# A helical minibinder against a geranylgeranyl transferase subunit

The starting design, a 66-residue minibinder, laid its second and third helices across a largely helical surface of the geranylgeranyl transferase type II alpha subunit from Rhodosorus marinus. All structures and binding outcomes here were predicted by computation, and none was measured experimentally.

Target sequence: MAKSALEELRLMRRKHPNIDEVGLVHLPGEQYFLLEDEKLGIGVHIVKTIFLEARALLKKSTNEDEAENASFAAVLLNPDYSPAWTIRKDLVRNGFISESRELFVNAVVLCRSSKEFEPWAHRRFLLNRIEWTTKTREVEVGLCSKAAAAKGCNYYAWTHRIIVANSMSTDELLSENETVLQFLTLHVKDCSAWHYRRYLLQRLGRLNEDRFAEDVAKRYGESQSTKAHLKAIAQYQALMRTD

Starting binder: SRSRSRRILRKILRKLARLGFKNSPLFRFLFSQIFDFLESNDDDDDVEEFVVYVERMIDELLEMAQ

Backbone model:
Amino acid sequence: MAKSALEELRLMRRKHPNIDEVGLVHLPGEQYFLLEDEKLGIGVHIVKTIFLEARALLKKSTNEDEAENASFAAVLLNPDYSPAWTIRKDLVRNGFISESRELFVNAVVLCRSSKEFEPWAHRRFLLNRIEWTTKTREVEVGLCSKAAAAKGCNYYAWTHRIIVANSMSTDELLSENETVLQFLTLHVKDCSAWHYRRYLLQRLGRLNEDRFAEDVAKRYGESQSTKAHLKAIAQYQALMRTD
Amino acid sequence: SRSRSRRILRKILRKLARLGFKNSPLFRFLFSQIFDFLESNDDDDDVEEFVVYVERMIDELLEMAQ
Repeated sequence: MAKSALEELRLMRRKHPNIDEVGLVHLPGEQYFLLEDEKLGIGVHIVKTIFLEARALLKKSTNEDEAENASFAAVLLNPDYSPAWTIRKDLVRNGFISESRELFVNAVVLCRSSKEFEPWAHRRFLLNRIEWTTKTREVEVGLCSKAAAAKGCNYYAWTHRIIVANSMSTDELLSENETVLQFLTLHVKDCSAWHYRRYLLQRLGRLNEDRFAEDVAKRYGESQSTKAHLKAIAQYQALMRTD
Repeated sequence: SRSRSRRILRKILRKLARLGFKNSPLFRFLFSQIFDFLESNDDDDDVEEFVVYVERMIDELLEMAQ
């Protein structure tokens, strides 16, 4: 007898706990999934069935292992489905899922759906439950860079990044400034990235030293983002001259 | 509507000007995001979604300050 698509997903994830990316693919009707190098493809034709099965399972009493898998499928396919995020928070609070494991799973959801509020808010719930190190902040800003590069003008990712940067030391901010400069050379129209650069320059006391933005405007043409950035810098410089 | 949502954003912006400039880089960053959104005049932007985002971020930032 054919097992449900949701149950097949559960078994797949148990066998391959390190799946780090999930996407939708066209597959023959008998095939629900394709797994290649820790990348999971879900057949487009089964997506609705999986979501409906997951939602139905979450509404009735289930064991924690079934609830983990069903809530994962639900938030992966509909990232704003709040009841599933609530269940995942409960699984973390009761110790069924470690914070470290849930950060990994949350990153898989974000890889697919980074322009949604709920996945980022869930990540901050997890981060508030752990002690932060320099490595923690490095992982988070790397995730933000990846999300911002994949989908332009991602204010969800840049807001998360600034929350992380709020606790950075001067040395971490200097390193971050270099990373964001490299990002901007490839993404000159990303208005949120230019806002973040102004934040970093203010934290470092370097707001009046931004020849980079002038070079970008000169080389690639002025954009709304670079124009707004240079205007904000000029207004700050004018205020400093009247002190 | 788009017009009503933009009025809501301007109201929030004025409130943040009093709060965000004093003590919080996070509120100043949110202020800058709202300001640039209002100046963009891009008709393709989802103003209603952005209002919801802003309101939820304010709530989150206030809870963090406790």

Helix 2 rested against the target's Thr159, Ile162, His195 and Tyr199. Helix 3 covered an aromatic patch formed by the target's Phe117, Tyr155 and Tyr156, with salt bridges to nearby Glu118 and Arg124. Each variant was made from, and compared with, the incumbent, meaning the best binder so far.

## Polar contacts and the aromatic patch

Glu60→Leu replaced the binder's salt-bridge partner for the target's Arg124. The predicted effect was neutral, and the starting design stayed. Leucine only grazed Arg124, while the binder's Glu39 gained a salt bridge to the target's Lys231, so gains and losses may have balanced.

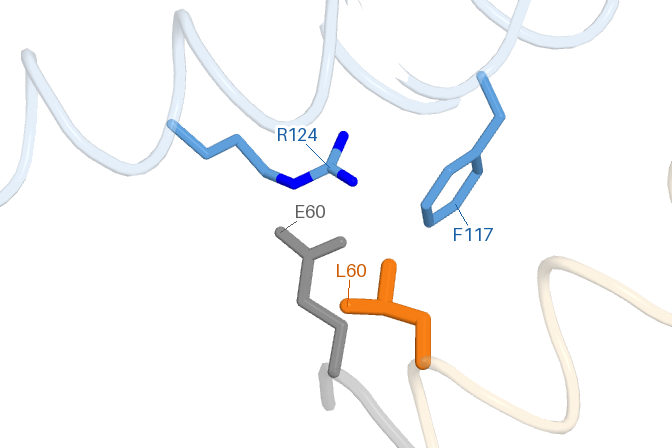
Glu60→Leu beside the target's Phe117 and Arg124, with the old side chain gray, the new one orange and target residues blue. Only one of the repeated predictions is pictured each time, with dashes for its possible hydrogen bonds; the text follows the consensus of the predictions, so the two can differ.

Gln33→Val changed a helix 2 residue that hydrogen-bonded to the target's Thr159. This variant was predicted to bind worse and was dropped. Valine leaned on the target's Tyr155 instead, and its short, branched side chain probably offered too little to replace the polar contact.

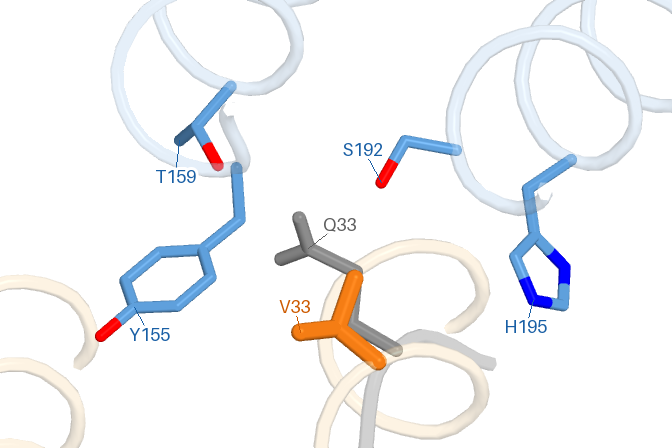
Gln33→Val among the target's Tyr155, Thr159, Ser192 and His195.

Arg56→Ala shortened a side chain that lay against the target's Phe117 and paired with its Glu118. Predicted affinity decreased, so arginine stayed. Alanine still reached Phe117, but the salt bridge vanished, and the binder's Glu49 and Tyr53 also lost contacts with the aromatic patch. The cost may have reflected this wider loosening of helix 3.

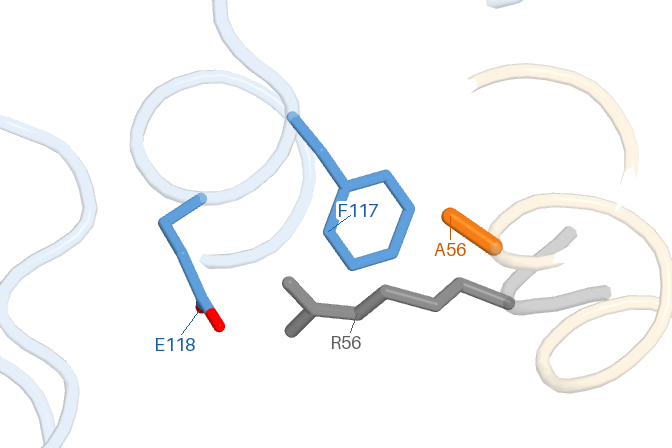
Arg56→Ala next to the target's Phe117 and Glu118.

Tyr53→Met exchanged a ring that nestled among the target's Phe117, Tyr155 and Tyr156 and hydrogen-bonded to its Thr159. The mutation was predicted to be deleterious and was discarded. Methionine could not be placed reliably, which suggested that a flexible chain was a poor substitute for a flat ring here.

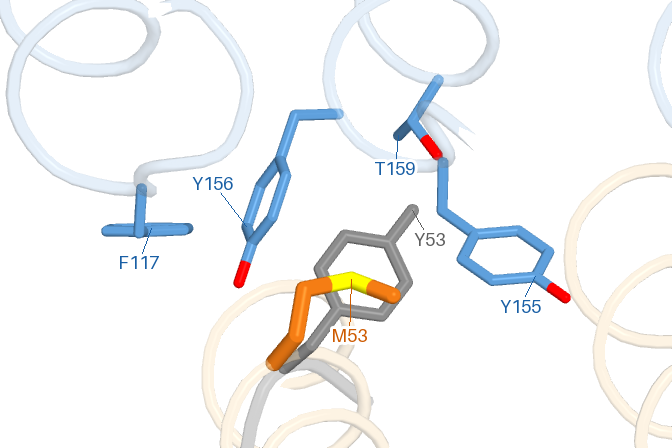
Tyr53→Met with the target's Phe117, Tyr155, Tyr156 and Thr159.

## Helix 2 and the surface around the target's Arg198

Arg28→Phe altered a position that had no lasting contact with the target. Predicted affinity increased, and the variant became the incumbent. The ring lay against the target's Arg198, Gln202 and Tyr236, and the binder's Phe35 reached the target's Ala232. Phenylalanine probably buried additional surface, and removing a positive charge near Arg198 may also have helped.

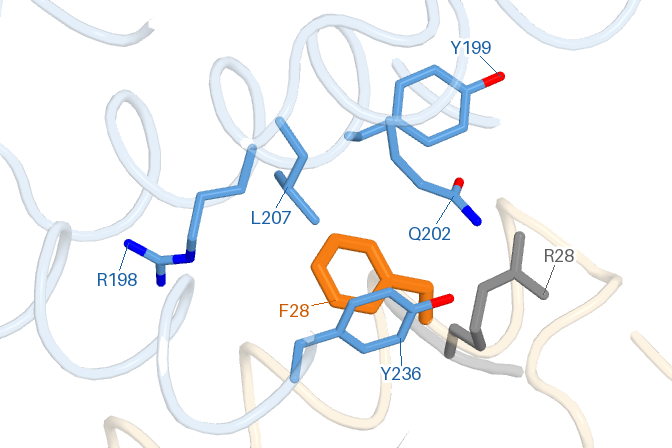
Arg28→Phe near the target's Arg198, Tyr199, Gln202 and Tyr236.

Phe29→Trp + Ser32→Asp changed a ring touching the target's Thr159, Ile162 and His195, and a serine by then hydrogen-bonded to its Arg198. The pair was predicted to strengthen binding and was carried forward. Tryptophan kept the old contacts and added the target's Tyr199, while aspartate formed a salt bridge with Arg198 and a hydrogen bond with the target's Tyr236. The broader ring, the complementary charge or both could have been responsible.

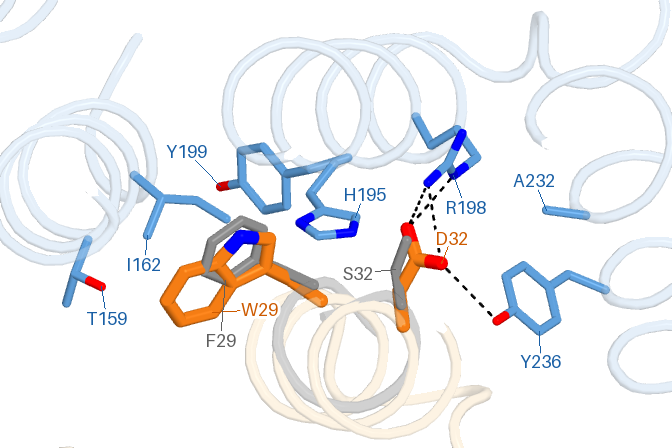
Phe29→Trp + Ser32→Asp with the target's His195, Arg198, Tyr199 and Tyr236.

Gln33→Leu + Asp36→Thr replaced two neighbours of the target's His195; the aspartate hydrogen-bonded to it and also paired with the target's Arg198. The predicted effect was negative, and the incumbent stood. Leucine stayed against His195, but threonine merely brushed the target's Arg198 and Ala232. Giving up polar bonds for little new packing was a plausible cause in this setting.

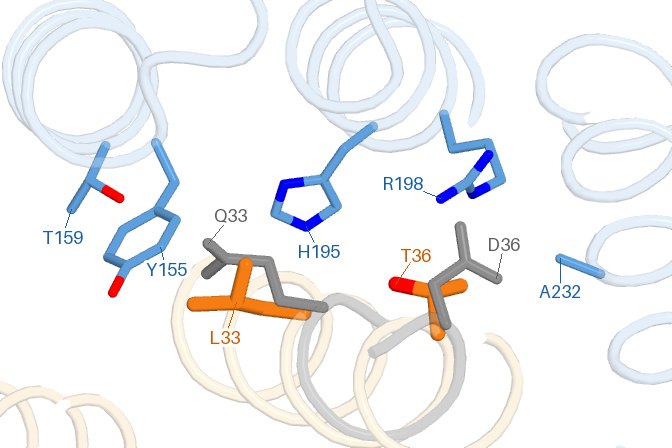
Gln33→Leu + Asp36→Thr near the target's Tyr155, His195, Arg198 and Ala232.

Gln33→Leu + Asn41→Tyr + Met57→Tyr spanned both helices and the loop between them. Glutamine had touched the target's His195, methionine its Phe117 and Thr159, and asparagine nothing consistently. Predicted to bind better, this variant became the incumbent. The binder shifted, with Leu33 against the target's Thr159 and His195, Tyr57 against its Thr159 and Ile163, and Trp29 now reaching its Arg198 and Gln202. The binder's Tyr41 found no steady partner. The new seating may have mattered, but no single mutation could be credited.

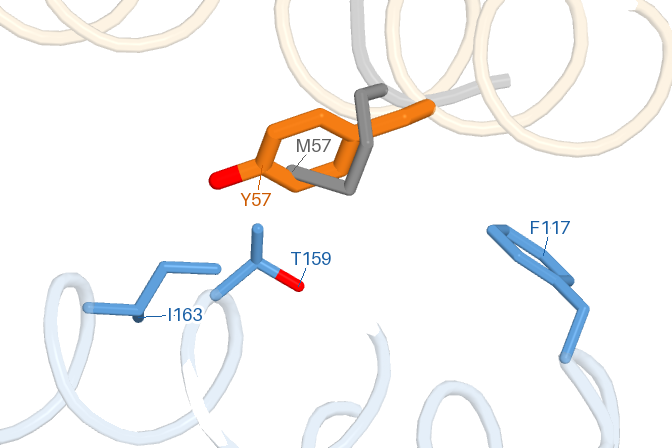
Met57→Tyr beside the target's Phe117, Thr159 and Ile163.

Phe31→Thr + Asp36→Thr + Ser40→Val ran along helix 2. Aspartate had paired with the target's Arg198, while phenylalanine had skimmed its Tyr236 and serine its Cys191 and Gln224. Predicted affinity was essentially unchanged, and the set was not kept. The binder's Thr36 hydrogen-bonded to Arg198 and its Val40 settled against Cys191 and Gln224, but Thr31 made no stable contact and Phe35 left the target's Lys231 and Ala232. These changes may have cancelled out.

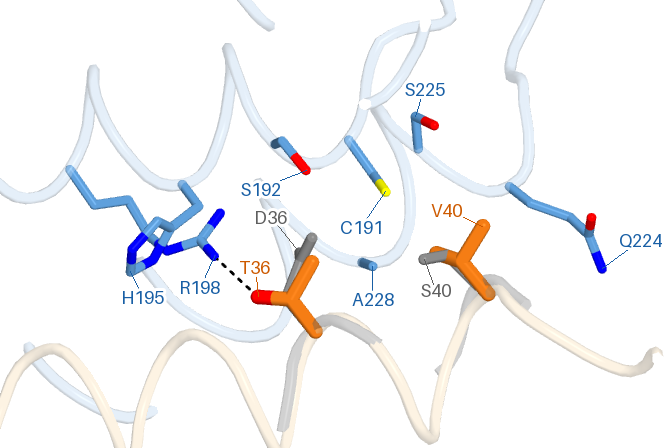
Asp36→Thr + Ser40→Val with the target's Cys191, Arg198, Gln224 and Ala228.

Asp36→Thr alone removed the same salt bridge to the target's Arg198. It was predicted to be beneficial and joined the incumbent. Threonine hydrogen-bonded to Arg198 and fitted against both it and the target's Ala228, apparently putting its hydroxyl and methyl groups to use. Leucine at 33 with threonine at 36 had fared worse earlier, so the value of this pairing probably depended on the intervening mutations and the shifted pose.

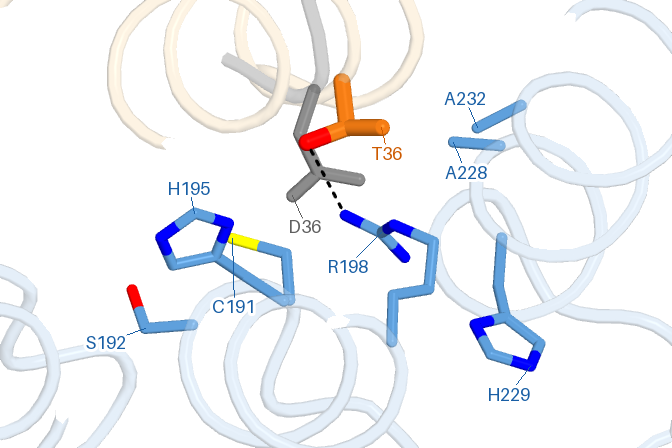
Asp36→Thr among the target's Cys191, His195, Arg198 and Ala228.

## Helix 3 and the margins of the interface

Tyr53→Phe + Arg56→Ala removed the hydroxyl bonded to the target's Thr159 and the charge that now paired with its Asp80 and Glu118. The combination was predicted to be neutral, leaving the incumbent in place. Phenylalanine preserved the ring contacts, and the binder's Ala56 and Glu60 both touched the target's Phe117. Since Arg56→Ala had been unfavorable in the starting design, the arginine's importance seemed to depend on its surroundings.

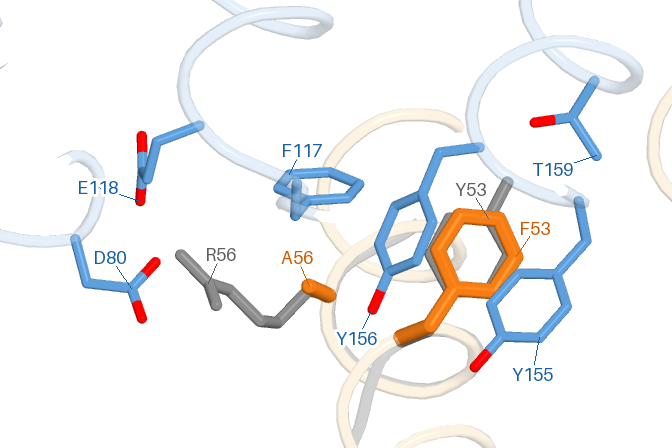
Tyr53→Phe + Arg56→Ala with the target's Asp80, Phe117, Glu118 and Thr159.

Pro25→Gln + Tyr53→Phe removed the same hydroxyl along with a helix 2 proline that no longer touched the target steadily. This variant was predicted to weaken binding and was set aside. The ring held its place and glutamine found no partner, but the binder's Asp32 and Thr36 lost packing against the target's Arg198. Proline may have helped shape the start of the helix, although its role was not tested alone.

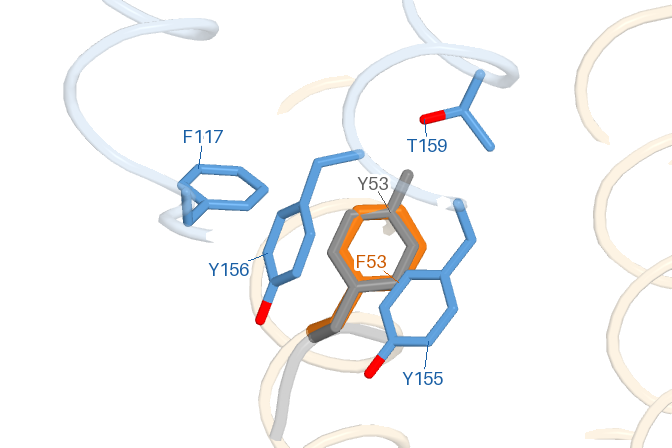
Tyr53→Phe amid the target's Phe117, Tyr155, Tyr156 and Thr159.

Glu39→Asp + Tyr53→Asn shortened the salt-bridge partner of the target's Lys231 and replaced the ring lying in the aromatic patch. Predicted affinity fell, and neither mutation was retained. Aspartate lost the salt bridge while gaining a backbone hydrogen bond with the target's Gln224. Asparagine touched the target's Phe117 and hydrogen-bonded to its Tyr155 and Tyr156. The new bonds apparently could not repay the lost ring packing and charge pairing.

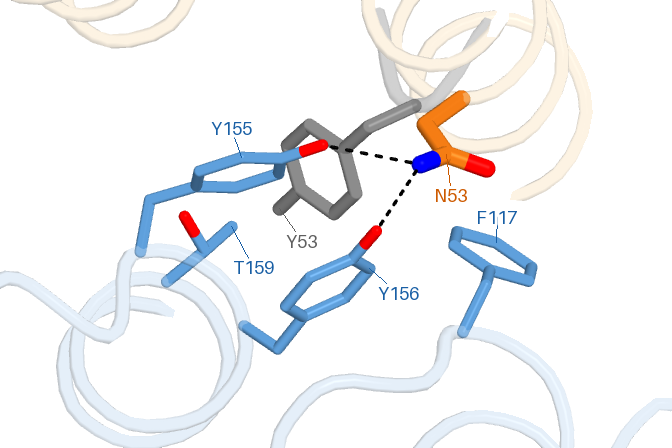
Tyr53→Asn beside the target's Phe117, Tyr155, Tyr156 and Thr159.

Tyr57→Phe took the hydroxyl off a ring resting on the target's Phe117 and Ile163. The variant was predicted to bind far worse, so tyrosine stayed. Phenylalanine touched the target's Thr159 and Ile163, and helix 2 contacts rearranged, with losses at the target's Tyr155, Arg198 and Lys231 but gains elsewhere. The hydroxyl had shown no hydrogen bond to the target, and the contacts did not explain so large an effect.

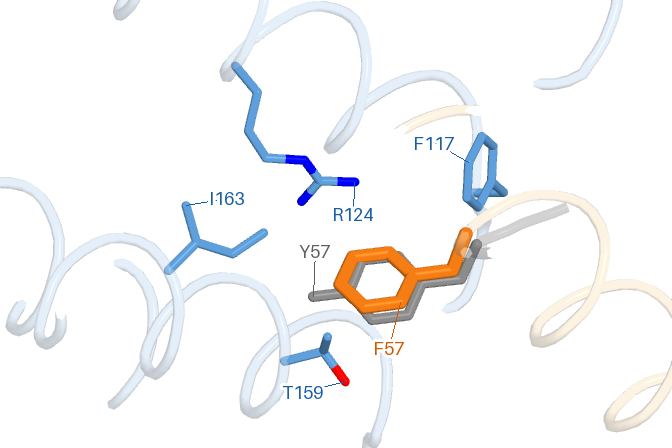
Tyr57→Phe near the target's Phe117, Arg124, Thr159 and Ile163.

Asn23→Gly + Tyr53→Phe changed a loop residue with no regular target contact and the tyrosine bonded to the target's Thr159. The predicted effect was negligible, and the incumbent remained. Glycine stayed clear of the target and phenylalanine again kept the ring contacts, suggesting that the ring mattered more than the hydroxyl at this position.

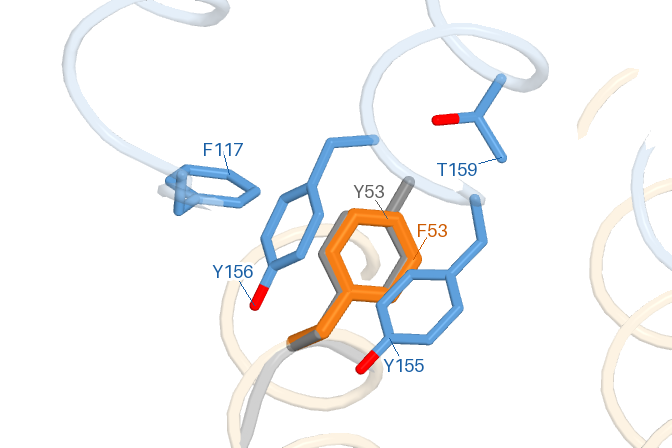
Tyr53→Phe with the target's Phe117, Tyr155, Tyr156 and Thr159.

## The whole interface

The best design carried Arg28→Phe + Phe29→Trp + Ser32→Asp + Gln33→Leu + Asp36→Thr + Asn41→Tyr + Met57→Tyr. It was predicted to bind far better than the starting design, through a confidently modelled interface.

Final binder: SRSRSRRILRKILRKLARLGFKNSPLFFWLFDLIFTFLESYDDDDDVEEFVVYVERYIDELLEMAQ

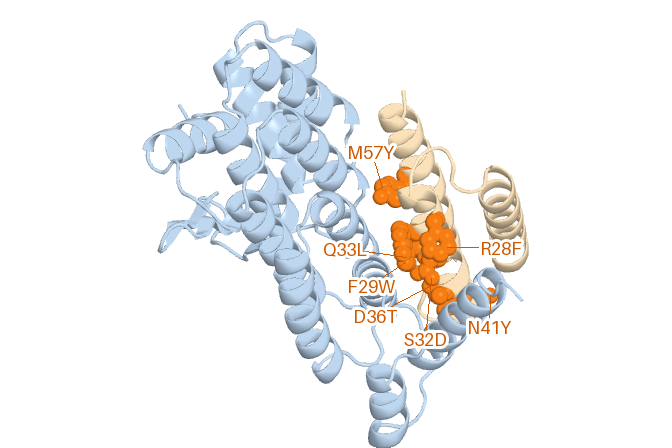
The final complex, with the target pale blue, the binder pale orange and side chains that differ from the start as orange spheres.

On helix 2, the predictions favored aromatic side chains alongside short polar ones. Phenylalanine at binder position 28 covered the target's Tyr236, and threonine at 36 suited its Arg198 and Ala228 in the final pose. Tryptophan at 29, aspartate at 32 and leucine at 33 gathered around the target's His195 and Arg198, though each was supported only in combination. On helix 3, the predictions favored an aromatic ring at 53, against the target's Phe117, Tyr155 and Tyr156, and specifically tyrosine at 57. The binder's Glu39, Arg56 and Glu60 supplied complementary charges at the margins, although the last two could be replaced without predicted loss in some settings.

The predictions argued against valine at 33, methionine at 53 and, most strongly, phenylalanine at 57. They also disfavored the combinations that replaced the binder's Pro25, or that shortened its Glu39 while removing the ring at 53.